Mutating a minibinder against an NTF2 family protein

The target is a nuclear transport factor 2 family protein from Alcaligenaceae.

Target sequence: MPTSIPYSQCAQAIAHFYLSLDQGDTEGLLSCVAPDTVWLRQGKTLTGPAEIRAALAERNPDRITSHQYSNLQVTMEDATTASAVYYLTVYDNQHPSGGLQLKTILRSKDTFSLRGELWVLTHKRSKKHL

Starting binder: SDAEFAEEFRRRLQAEAANADDGDDGNGNGSLLDFDDEEDDELWRRYVAYITAEKAASSSSASSSQ

This is the structural model for those sequences.
Amino acid sequence: MPTSIPYSQCAQAIAHFYLSLDQGDTEGLLSCVAPDTVWLRQGKTLTGPAEIRAALAERNPDRITSHQYSNLQVTMEDATTASAVYYLTVYDNQHPSGGLQLKTILRSKDTFSLRGELWVLTHKRSKKHL
Amino acid sequence: SDAEFAEEFRRRLQAEAANADDGDDGNGNGSLLDFDDEEDDELWRRYVAYITAEKAASSSSASSSQ
Repeated sequence: MPTSIPYSQCAQAIAHFYLSLDQGDTEGLLSCVAPDTVWLRQGKTLTGPAEIRAALAERNPDRITSHQYSNLQVTMEDATTASAVYYLTVYDNQHPSGGLQLKTILRSKDTFSLRGELWVLTHKRSKKHL
Repeated sequence: SDAEFAEEFRRRLQAEAANADDGDDGNGNGSLLDFDDEEDDELWRRYVAYITAEKAASSSSASSSQ
């Protein structure tokens, strides 16, 4: 059977990644990560679970976030590579007025590679939309 | 060379990080690369291929200890 656009697998992985991040669930987040996954975060490339775990351990434990993706578009780059582009809207509680407030809106691009039957996250990066 | 390219790319990433204020979920106020721009997307792909190959070679040939 030819490979269809893997929209559902990509959407699920993206949702799981950010729900895990917001819940402080490092092991849940790392379940979305392969040994060669590269996440461009805060100007640094984090490759694989060990580097990502170390970076997450540095997060301020008092910071509460909500990451909401929208307008997800998945495009095949070739038979085994897909790109997922979406808006990532971030709220956090670091605003002086308190409560969850809009922090930023990012344009994000995730790349997935087909490995066996599974579409695996290989690259994650964002740029500021606003 | 690939090594010179990778070092320059890393310097640019570090400069963007110095200006970042959006926390751990983005790349700061500026985009290092515009993935809507074909040239920038090619630079990103080249850089990631380089660092991935470098890490793979380290794993297969020698210990990666400090």

Every structure and binding outcome here is computed, and none is measured.

Problem. Binder N27, in a loop, touches target L40 and hydrogen-bonds to the S126 backbone. How does N27->L stack up against the parent sequence, meaning the best design so far?

Solution. Roughly level in predicted binding, so the parent stays. Leucine loses L40 but bonds to S126 through its backbone, which may compensate.

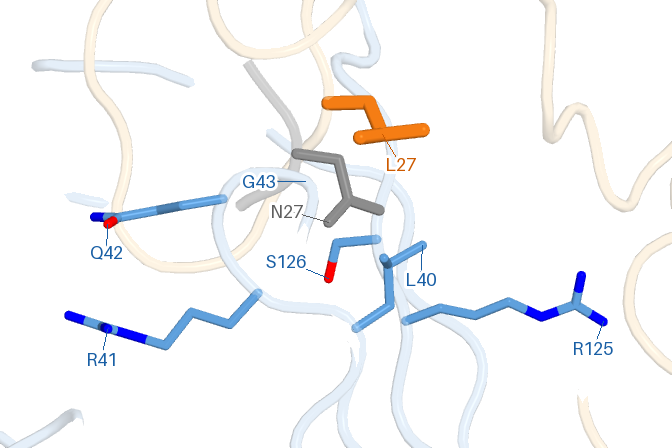
N27->L near target L40 and S126, with the old side chain gray, the new one orange and target residues blue. Only one of the repeated predictions is pictured each time, with dashes for its possible hydrogen bonds; a bond that most other predictions lack is treated as absent in the text.

Problem. Binder loop residue N29 grazes target K128. In the second helix, D41 salt-bridges target K109 and R125, and I51 touches target V38 and T45. Does N29->Q + D41->E + I51->T bind better or worse?

Solution. Neither, by prediction. Q29 meets target K128 and L130, E41 keeps the bridges, and T51 loses steady contact. Gains and losses may cancel.

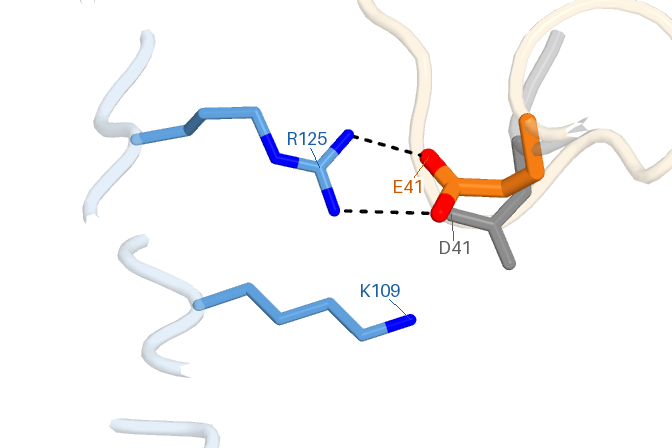
D41->E beside target K109 and R125.

Problem. Binder loop residue G23 brushes target Q42 and K103. Does G23->T make a better binder?

Solution. No, it is predicted to be no different. Threonine also only skims the surface.

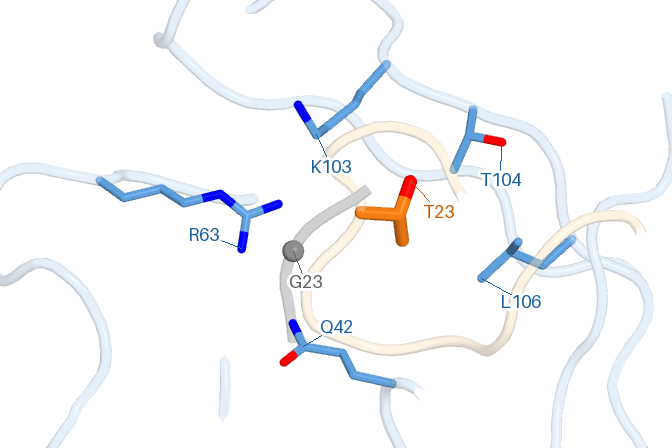
G23->T near target Q42, K103 and T104.

Problem. Binder loop residue D25 salt-bridges target R63 and hydrogen-bonds to H67. Would D25->G help?

Solution. Probably not; modelled binding looks unchanged. Glycine gives up those contacts, perhaps offset by its backbone bond to target S126.

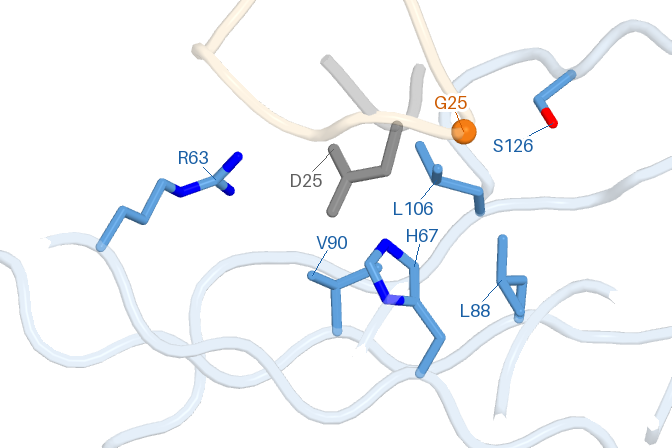
D25->G near target R63, H67 and S126.

Problem. Binder loop residue L33 grazes target K127. How does L33->F compare with the parent sequence?

Solution. About level in the prediction. The larger ring likewise makes only marginal contact.

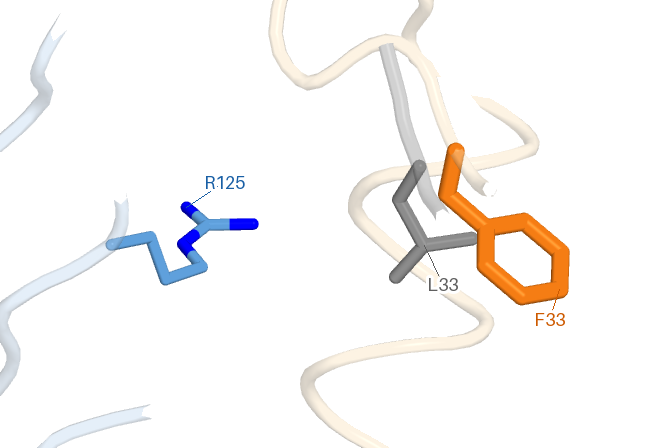
L33->F near target R125.

Problem. Binder L13, in the first helix, touches target L40 and G43. In the second, D41 pairs with target K109 and R125, and Y47 rests on target T45. Is L13->Y + D41->N + Y47->W better or worse?

Solution. Predicted binding is about the same, and the starting sequence remains the parent. The variant cannot be placed reliably, so contacts offer no explanation.

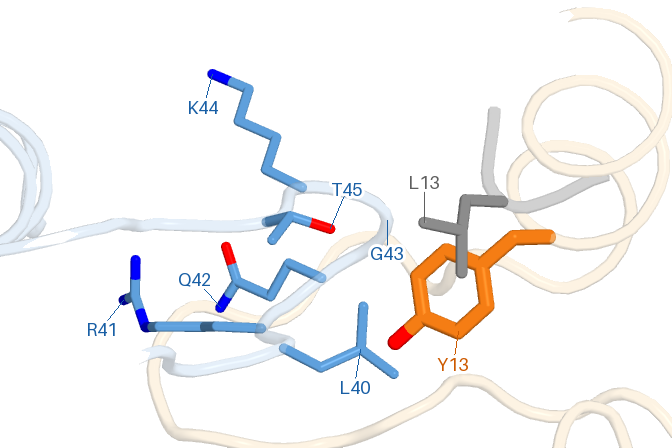
L13->Y near target L40 and G43.

Problem. Binder loop residue D24 salt-bridges target R41, R59 and R63. Binder D41 pairs with target K109 and R125, and binder I51 touches target V38 and T45. Does D24->E + D41->E + I51->V improve the binder?

Solution. Yes, predicted binding improves greatly, and this becomes the parent sequence. Both glutamates keep their bridges, E24 also lies against target R59, and V51 only grazes T45. Binder D21 gains a bridge to target K103. Glutamate's longer reach may suit the arginine cluster, but no variant isolates the mutation responsible.

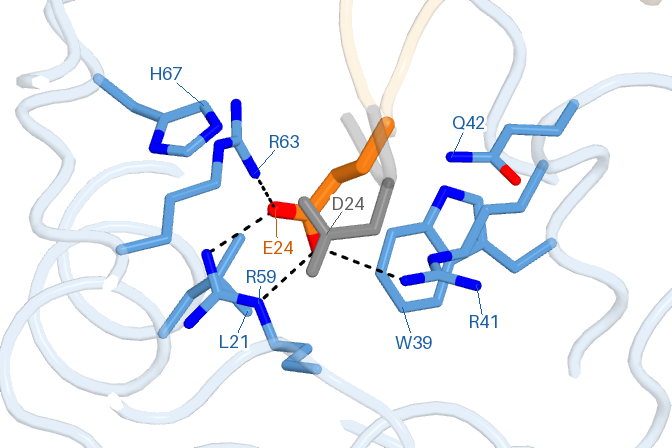
D24->E among target R41, R59 and R63.

Problem. Binder loop residue F35 lies against target R107, S108, K109 and R125. Would F35->L make the binder better?

Solution. Probably not; it is predicted to be worse. Leucine trades target R125 for K127, and nearby loop contacts rearrange. A flat ring may fit these long basic side chains better.

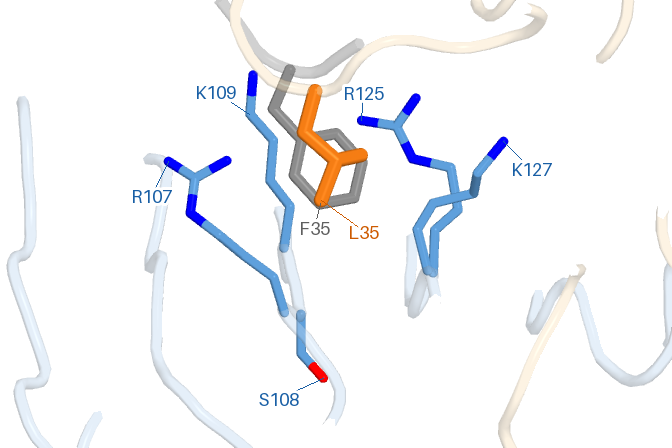
F35->L near target R107, K109 and R125.

Problem. Binder N27 now touches target L40 and hydrogen-bonds to the backbone of L40, Q42, G43 and S126. How does N27->D stack up against the parent sequence?

Solution. Far behind in predicted binding. D27 merely touches S126. Aspartate lacks the amide's hydrogen-bond donor, and since leucine is tolerated in the earlier parent, the added charge may also matter.

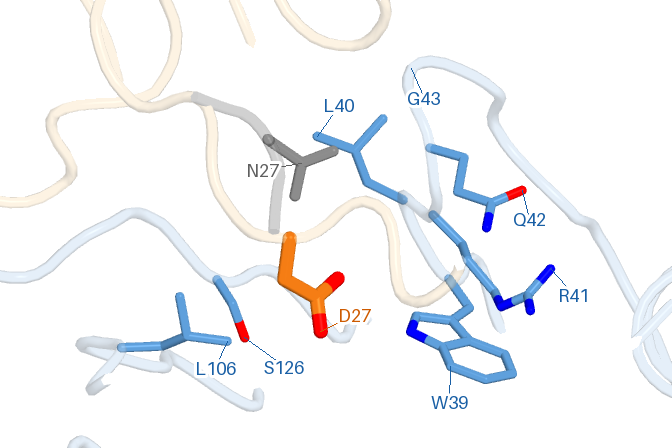
N27->D near target L40, Q42, G43 and S126.

Problem. Binder F35 covers target R107, S108, K109 and R125. Does F35->I bind better or worse?

Solution. Worse; computed binding drops sharply. Isoleucine reaches target V85 but loses S108. As with leucine, hydrophobicity alone seems unable to replace the ring.

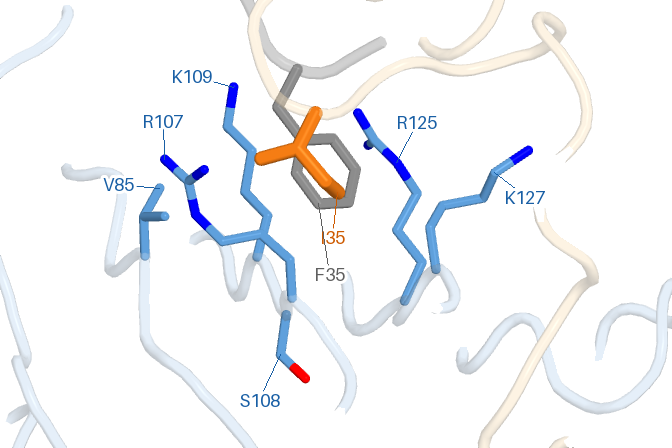
F35->I near target V85, R107, K109 and R125.

Problem. Binder L33 now touches target L40 and K127, binder D34 grazes K127, and binder F35 occupies the patch around target R107. Does L33->Q + D34->F + F35->L make a better binder?

Solution. No, a far worse one by prediction, with no dependable pose. F35->L is unfavorable alone and may contribute, but the other mutations' roles are unresolved.

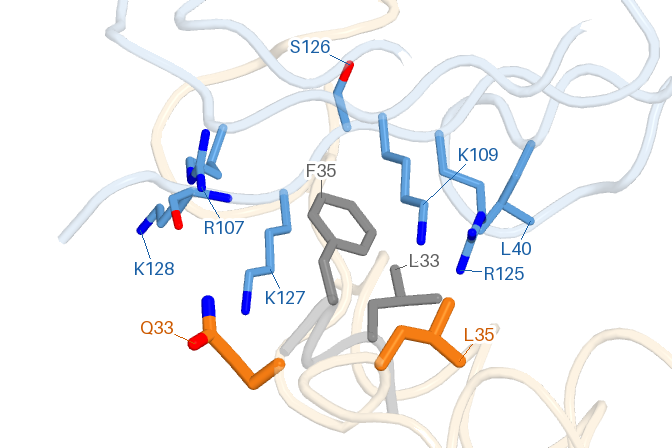
L33->Q + F35->L overlaid on the parent's pose, near target L40, R107 and K127.

Problem. Binder loop residue G26 shares a backbone hydrogen bond with target Q42. Would G26->K help?

Solution. Probably not; the prediction is far worse and gives no reliable placement. The loop may need glycine's flexibility, or lysine may be repelled by the basic surroundings.

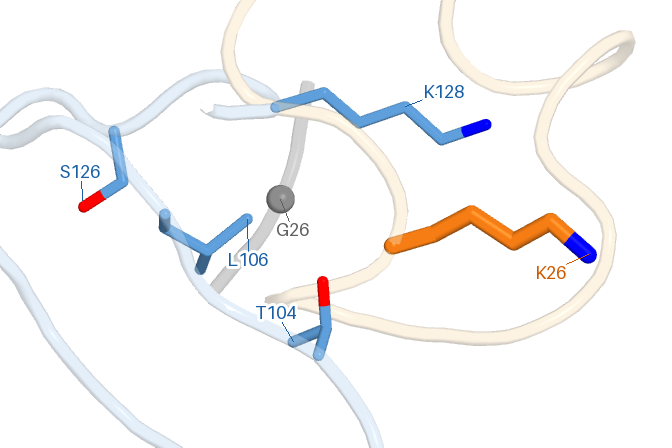
G26->K overlaid on the parent's pose, near target L106, S126 and K128.

Problem. Binder loop residue D21 salt-bridges target K103. Where does D21->R stand against the parent sequence?

Solution. Far behind in modelled binding, with its pose uncertain. Arginine plausibly turns attraction to K103 into repulsion.

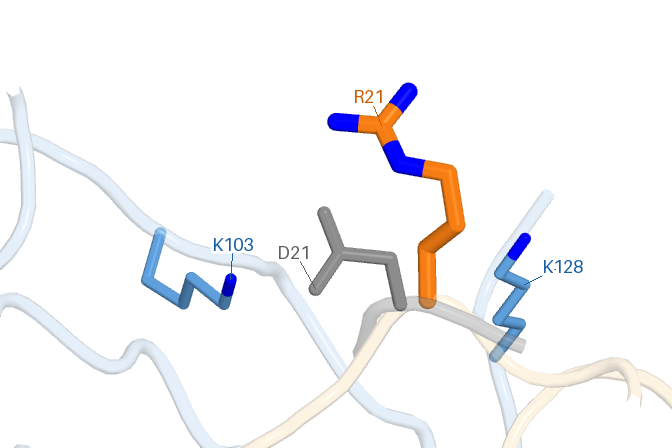
D21->R overlaid on the parent's pose, near target K103 and K128.

Problem. Binder T52, in the second helix, makes no consistent target contact. Does T52->V bind better or worse?

Solution. Better; predicted binding improves, and this becomes the parent sequence. Valine lightly brushes target D36, V38 and T47. Replacing a hydroxyl with a methyl may suit the area around V38, though such faint contacts explain little.

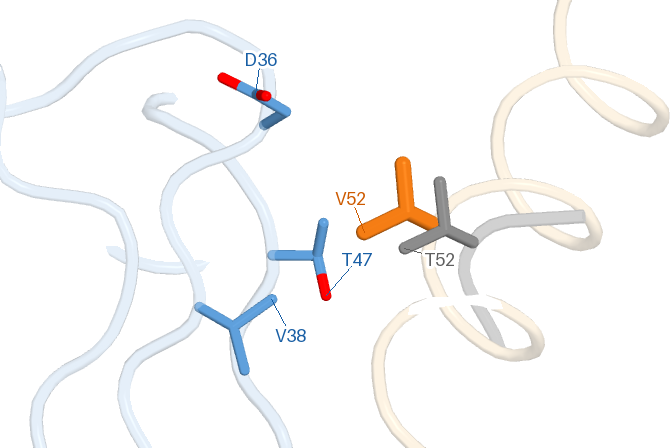
T52->V near target D36, V38 and T47.

Problem. Binder E24 salt-bridges target R41, R59 and R63. Does E24->R improve the binder?

Solution. No, it is predicted to be much worse. R24 finds no steady contact, the pose shifts, and binder D21 loses target K103. Repulsion from the arginine cluster is the likely cause.

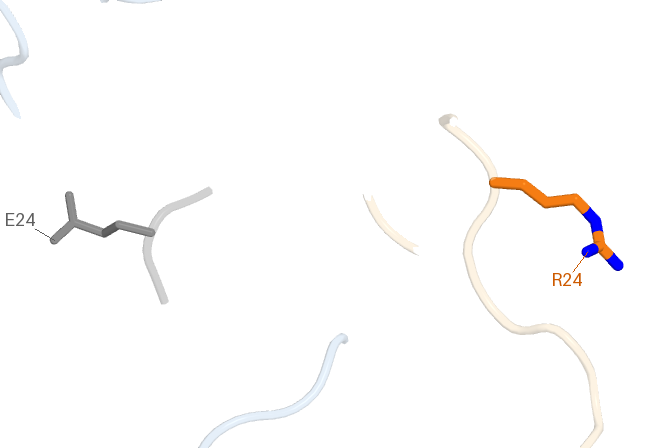
E24->R with the old binder overlaid on the new pose and no target residue close enough to draw.

Problem. Binder A17, in the first helix, touches target Q42, and binder D34 grazes target K127. W44, in the binder's second helix, contacts target V38, L40, H123 and R125, hydrogen-bonding to H123. Would A17->S + D34->G + W44->M help?

Solution. Probably not; computed binding looks far worse. S17 adds a bond to the Q42 backbone, G34 has no steady partner, and M44 retains only L40 and R125. Losing the broad indole ring may be costly, but that mutation is not tested alone.

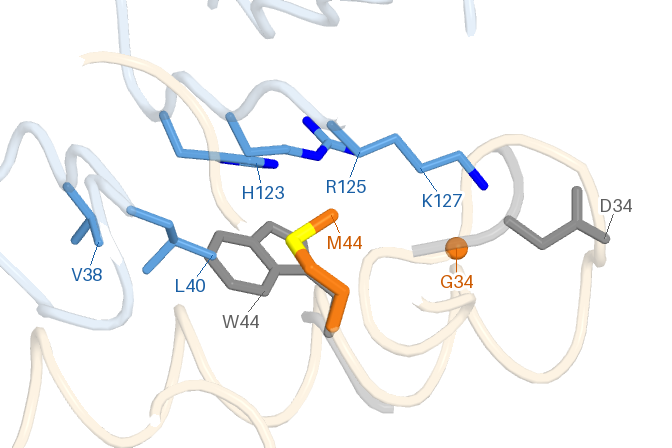
D34->G + W44->M near target V38, L40, H123, R125 and K127.

Problem. Binder E41 salt-bridges target K109 and R125. How does E41->Q stack up against the parent sequence?

Solution. Ahead in predicted binding, so it is carried forward. Glutamine hydrogen-bonds to the same residues. A neutral amide may satisfy them at a lower cost of shedding water.

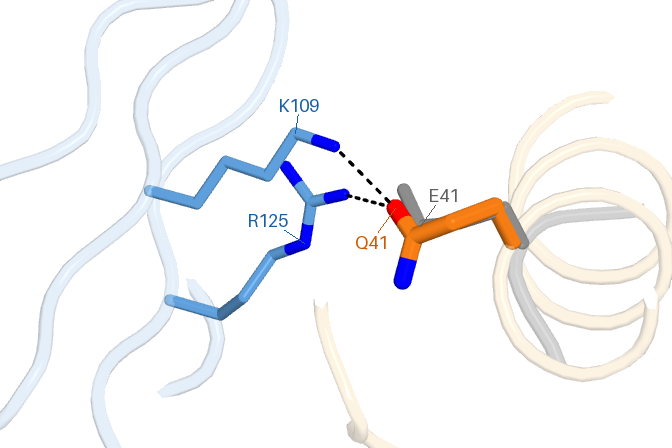
E41->Q beside target K109 and R125.

The best design overall carries D24->E + D41->Q + I51->V + T52->V and is predicted to bind far better than the start.

Final binder: SDAEFAEEFRRRLQAEAANADDGEDGNGNGSLLDFDDEEDQELWRRYVAYVVAEKAASSSSASSSQ

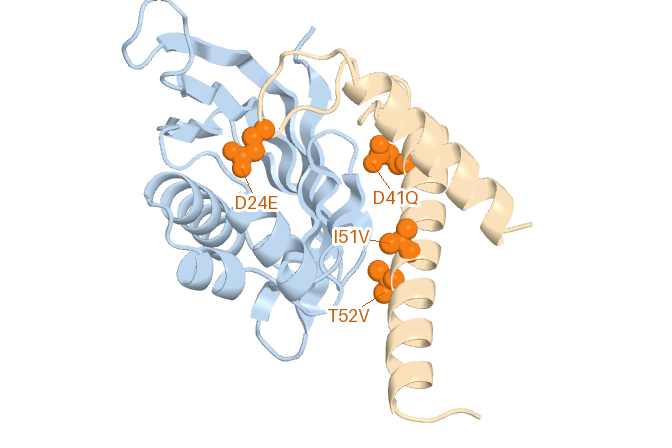
The final complex, with the target pale blue, the binder pale orange and side chains that differ from the start as orange spheres.

The predictions favor a binder loop that meets this target's basic surface with acids: E24 at target R41, R59 and R63, and D21 at target K103. Negative charge is not favored everywhere, however. Neutral amides do better than the matching acids at binder N27, which bonds to the target backbone, and binder Q41, which bonds to target K109 and R125.

They also favor glycine at binder position 26, an aromatic ring at 35 and valine at 52, with less direct support for tryptophan at 44. The changes to avoid, by prediction, are positive charge at binder positions 21, 24 or 26, aspartate at 27, and leucine or isoleucine at 35.